# Designing a minibinder for a Legionella Sel1 repeat family protein

Target, a Sel1 repeat family protein from Legionella: MNKKICLLFSAITLISINQNTNSAYLPCSMQPQKLKERSLELKKLADQDQEDRKASNIPPEEWSKISKRDAKRRKRVGEIFGEGCFHVGQDYDHAALIYQHGDTPDHFYQAFIWALKASELGVVDAKQFSALAIDRYLNSIGKKQLFGSQAMKFNGCFCMVPVEPTFPDATRQNYAGFSLIDKYNWIASLNENKNCSNTECDLNLLDSPQGTIPGFW

Starting minibinder: MSKLTISKEEFLEKSEDELLSLLGDNVRGFSKPLKLMIEKMKKAIRSAPDDTNIELAMFDLNDNGIGLIAKFVYDSETKEVTAIVPKP

Every structure and outcome here is a computed prediction, not a measurement.

## The binder's strands and nearby loops

Q: In round 1, is binding to the target preserved when the starting design, our first reference, takes the substitution A57P?

A: No, predicted binding falls sharply. A57, in binder strand 2, makes a backbone hydrogen bond with target K153, but the variant cannot be placed reliably. Proline lacks an amide hydrogen and restricts the backbone, so it probably disrupts this strand pairing.

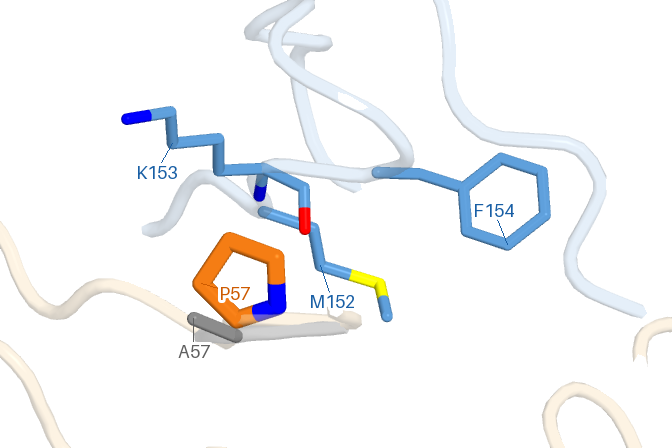
A57P, laid onto the earlier pose beside target M152, K153 and F154, with the old side chain gray, the new one orange and target residues blue. Here and below, any dashes link polar atoms that lie close in one sampled model; the description keeps to bonds found in a majority of the models.

Q: In round 2, is binding worse or better with G65F and P88D?

A: Worse, by prediction. Binder loop residue 65 goes from grazing target W186 to resting on target W63, while terminal residue 88 loses its backbone hydrogen bond to target H101 and only brushes target S67. The binder shifts, and its N53 replaces its E55 in pairing with target N155. Either substitution could be responsible.

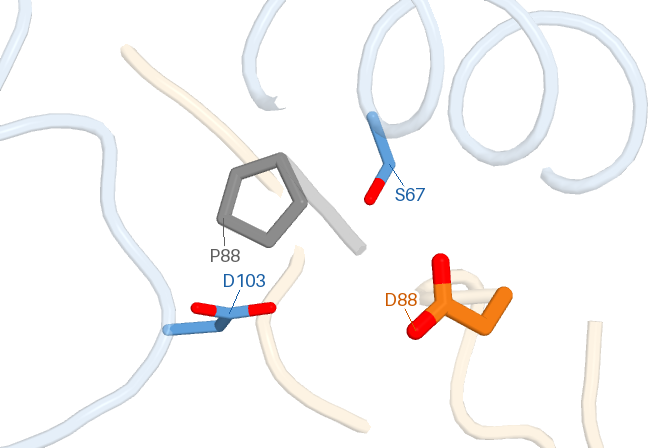
P88D near target S67 and D103, with the old binder laid onto the new pose.

Q: In round 3, would you call M37L with L61K a gain or a loss for binding?

A: Seemingly a large loss, with no dependable complex predicted. In the reference, M37 in binder helix 3 touches target M152. L61 in strand 2 lies against target S149, A151, W186 and I187, and its backbone bonds to target S149 and K183. Burying lysine's charge in this largely nonpolar site is the likelier problem, though M37L may contribute.

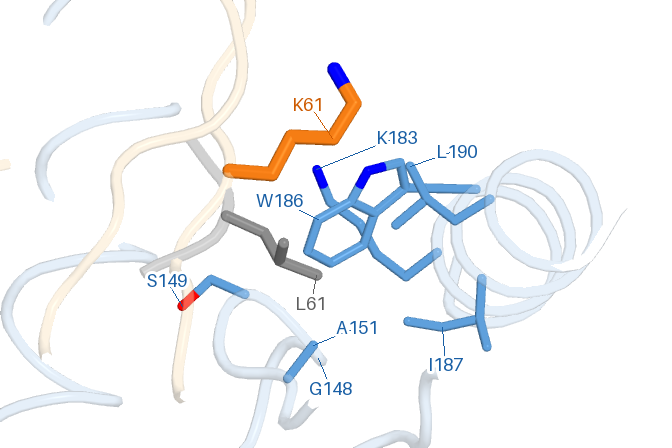
L61K among target S149, A151, K183, W186, I187 and L190.

Q: If K3Y goes into the binder in round 4, is the complex more or less stable?

A: More stable, as modelled. K3 in binder strand 1 has no lasting target contact, whereas Y3 lies against target P60. Aromatic rings stack well on proline, which plausibly outweighs the contacts that binder M37 and F59 lose with target M152. This variant becomes the reference.

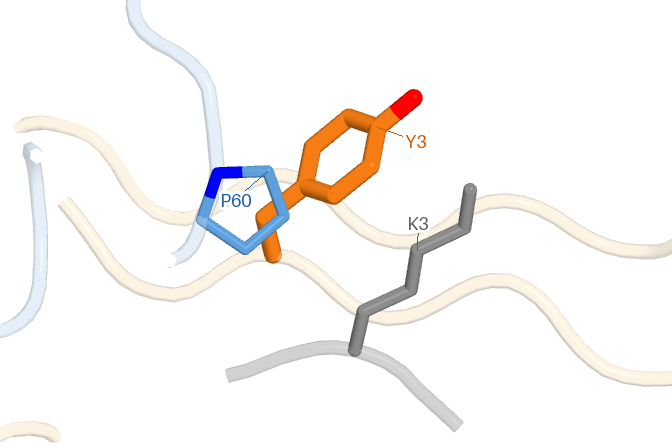
K3Y beside target P60.

Q: In round 5, is E55H likely to harm binding?

A: Yes, it is predicted to be harmful. Both residues make the same backbone hydrogen bonds from binder strand 2 to target N155, and binder P88 even gains one to target R136. The contacts do not explain the decline. E55 stays.

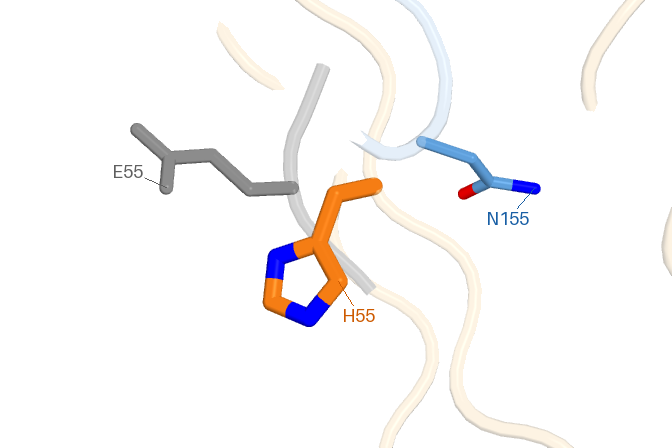
E55H beside target N155.

## The loop before helix 3 and the strand pairing

Q: In round 6, is R28K a neutral change for binding?

A: Yes, it is predicted to be about neutral. Binder R28 only skims target D103 and T104, and K28 skims D103 alone. Keeping the charge at such a peripheral position apparently changes little. The reference keeps R28.

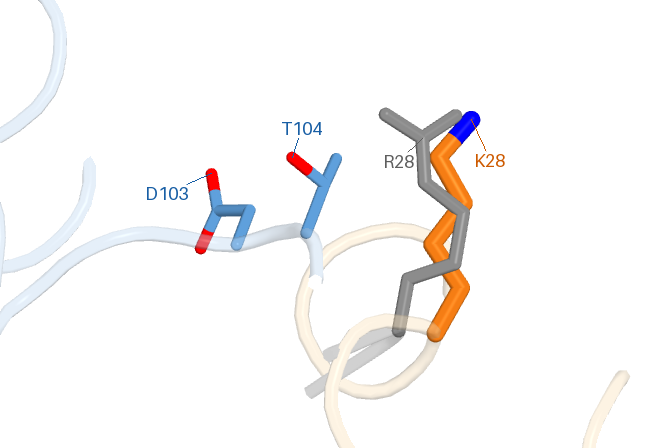
R28K near target D103 and T104.

Q: In round 7, is binding preserved with N26R and D63A?

A: No, predicted binding is reduced. Binder loop residue 26 moves from faint contact with target S67 and D103 to firmer contact with S67. In another binder loop, D63 hydrogen-bonds to target Q128 and touches target F178, while A63 hardly reaches Q128. The missing polar anchor may explain the decline, but neither substitution is tested alone.

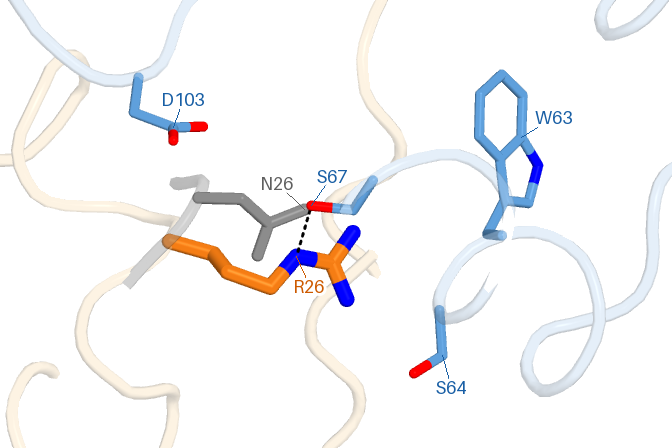
N26R near target W63, S64, S67 and D103.

Q: In round 8, is binding worse or better with M58I?

A: Worse, in the model. Both side chains reach from binder strand 2 to target M152, and the bond from binder P88 to target R136 appears again. Branched isoleucine may fit less comfortably than flexible methionine, but the contacts give no clear reason.

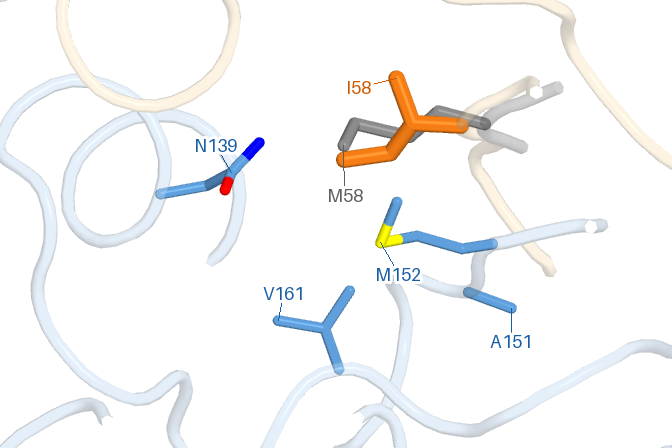
M58I among target N139, A151, M152 and V161.

Q: In round 9, would you call N26E with F59Y a gain or a loss?

A: Seemingly a gain in predicted binding. Binder E26, like N26, only grazes target S67 and D103. Y59 preserves strand 2's backbone bond with target A151 and its ring contacts with target K153 and F158. Binder P88 gains the bond to target R136, but so it does in two weaker variants. The contacts leave the gain unexplained, and both substitutions enter the reference.

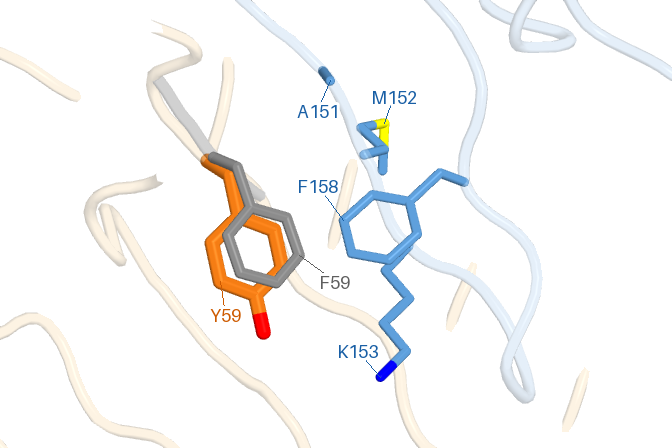
F59Y beside target A151, M152, K153 and F158.

## The chain ends, loops and helix 3

Q: If M1V and K87D go into the binder in round 10, is the complex more or less stable?

A: Much less stable, by prediction. Binder V1 still touches target W63 but lacks M1's backbone bond to target S67. At the other end, K87 forms a salt bridge with target D103, despite lying near target R74. D87 instead pairs with target R53 and sits close to the negative target D70. The charge reversal is a plausible cause, although M1V accompanies it.

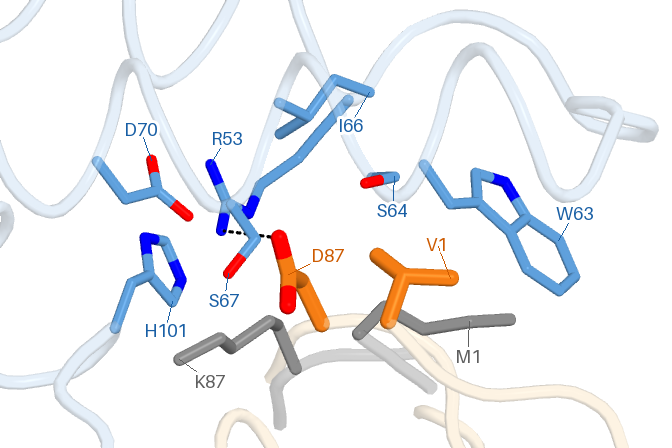
K87D and M1V with target R53, W63, S64, I66, S67, D70 and H101.

Q: In round 11, are G29D and F30N likely to harm binding?

A: Yes, the predicted harm is severe, and no trustworthy pose emerges. In the reference loop, binder G29 makes a backbone bond with target D103, and F30 nestles against target F108 and R136. Aspartate may crowd the loop and repel D103, while asparagine gives up the aromatic surface. Their effects cannot be separated.

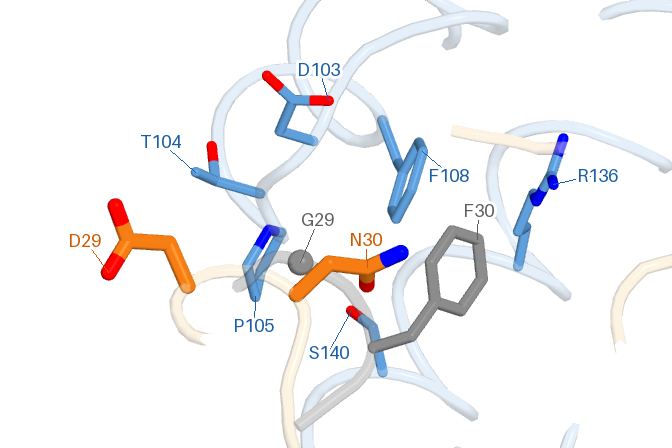
F30N and G29D near target D103, T104, P105, F108, R136 and S140.

Q: In round 12, is V27R with D63F a neutral change?

A: No, it is predicted to be very detrimental. Binder loop residue 27, previously without a stable contact, now brushes target D103 and T104. Binder F63 leans on target D125 and Q128 but, like alanine earlier, cannot make aspartate's hydrogen bond. Binder G29 and F30 also let go of target D103 and F108, respectively, so both loops may contribute.

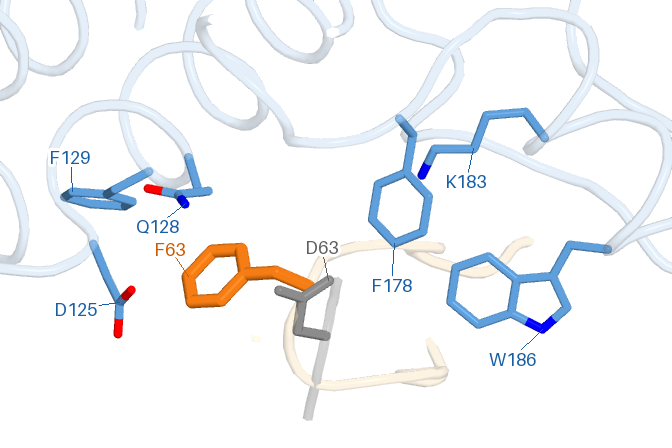
D63F among target D125, Q128, F129, F178, K183 and W186.

Q: In round 13, is binding preserved with K40R?

A: Yes, predicted binding is essentially preserved. In binder helix 3, K40 lies against target F154, whereas R40 hydrogen-bonds to the backbone of target D202. One contact seems to compensate for the other, and the reference keeps K40.

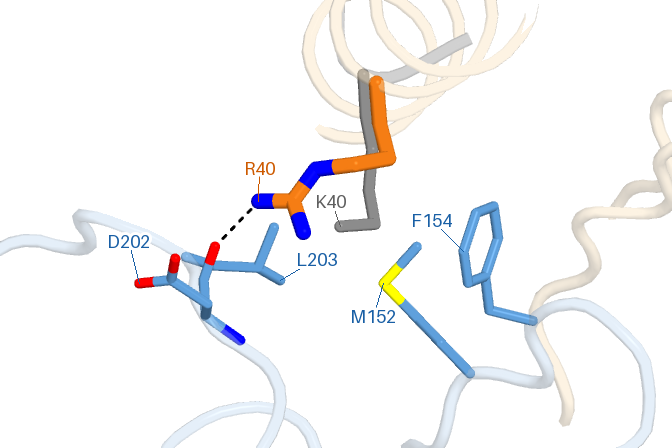
K40R near target M152, F154, D202 and L203.

Q: In round 14, is binding worse or better with S2L and G67K?

A: Better, as computed. Binder S2 makes no consistent contact, but L2 takes over from binder M1 against target W63, whose broad ring suits leucine. Binder residue 67, in strand 3, has no stable target contact before or after. Binder L61's packing on target S149 and P88's bond to target R136 are lost. L2 is the more visible explanation, though an indirect effect of K67 remains possible. Both join the reference.

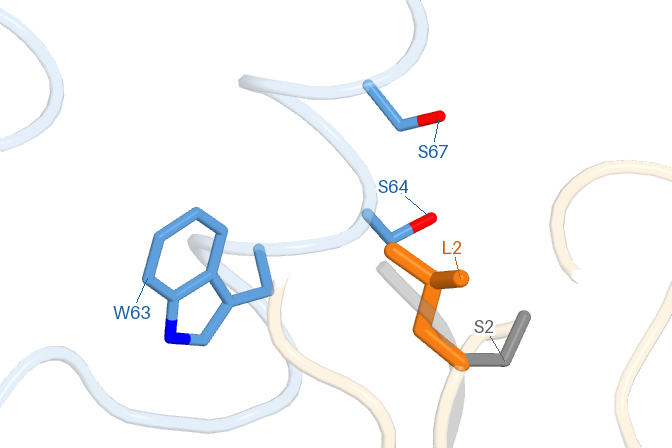
S2L beside target W63, S64 and S67.

Q: In round 15, would you call E26Y with G29Y a gain or a loss?

A: Seemingly a large loss in predicted binding. Binder Y26 reaches target W63, replacing light contacts with target S67 and D103. Y29 gives up glycine's backbone bond with D103 and lies on target W63, S67 and D70. Meanwhile, binder Y3, K32 and P86 lose target P60, I141 and W63, respectively. The added rings probably displace more useful contacts than they supply.

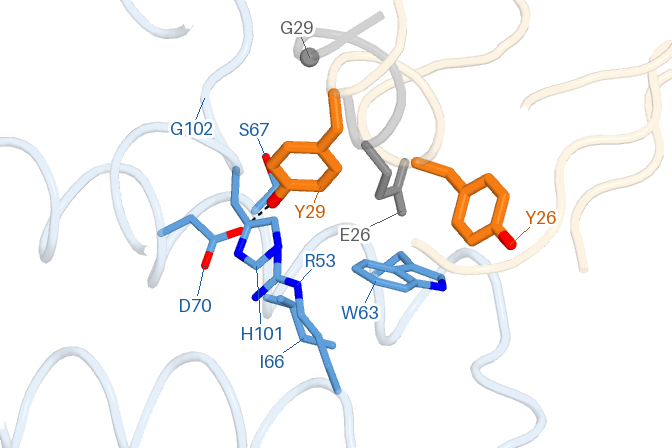
G29Y and E26Y near target R53, W63, S67, D70, H101 and G102, with the old binder laid onto the new pose.

## The whole interface

The best design is the round 14 variant, carrying S2L, K3Y, N26E, F59Y and G67K. Its interface is modelled with confidence, and its predicted binding is far better than the starting design's.

Final sequence: MLYLTISKEEFLEKSEDELLSLLGDEVRGFSKPLKLMIEKMKKAIRSAPDDTNIELAMYDLNDNGIKLIAKFVYDSETKEVTAIVPKP

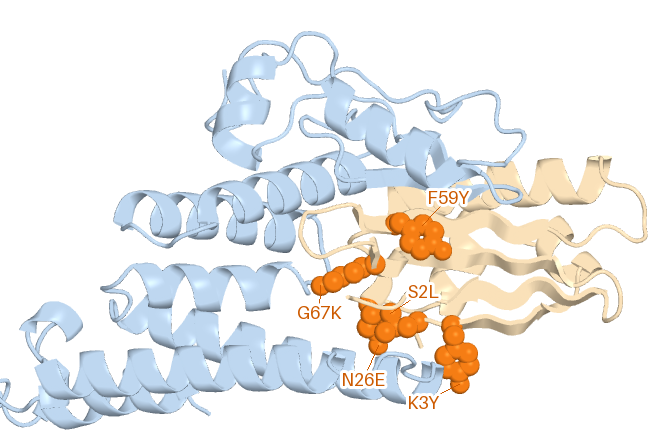
The final complex, with the target pale blue, the binder pale orange and side chains that differ from the start as orange spheres.

The predictions favor a binder strand whose residues 55, 57, 59 and 61 pair with the backbone of target N155, K153, A151 and S149. Along it, they favor glutamate at 55, methionine at 58, an aromatic ring at 59 and leucine at 61, facing target W186 and I187. Binder D60's salt bridge to target R136 persists but is untested.

Around that strand, the favored binder has an aromatic residue at 3 for target P60 and a nonpolar one at 2 for target W63. It keeps G29 and K87 for target D103, F30 for target F108, and D63 for target Q128. Binder positions 28 and 40 accept either lysine or arginine.

The predictions argue against proline at binder position 57. With less certainty, because these substitutions come in pairs, they also discourage a charge at 61, a side chain at 29, a small polar residue at 30, a nonpolar one at 63 and an acid at 87.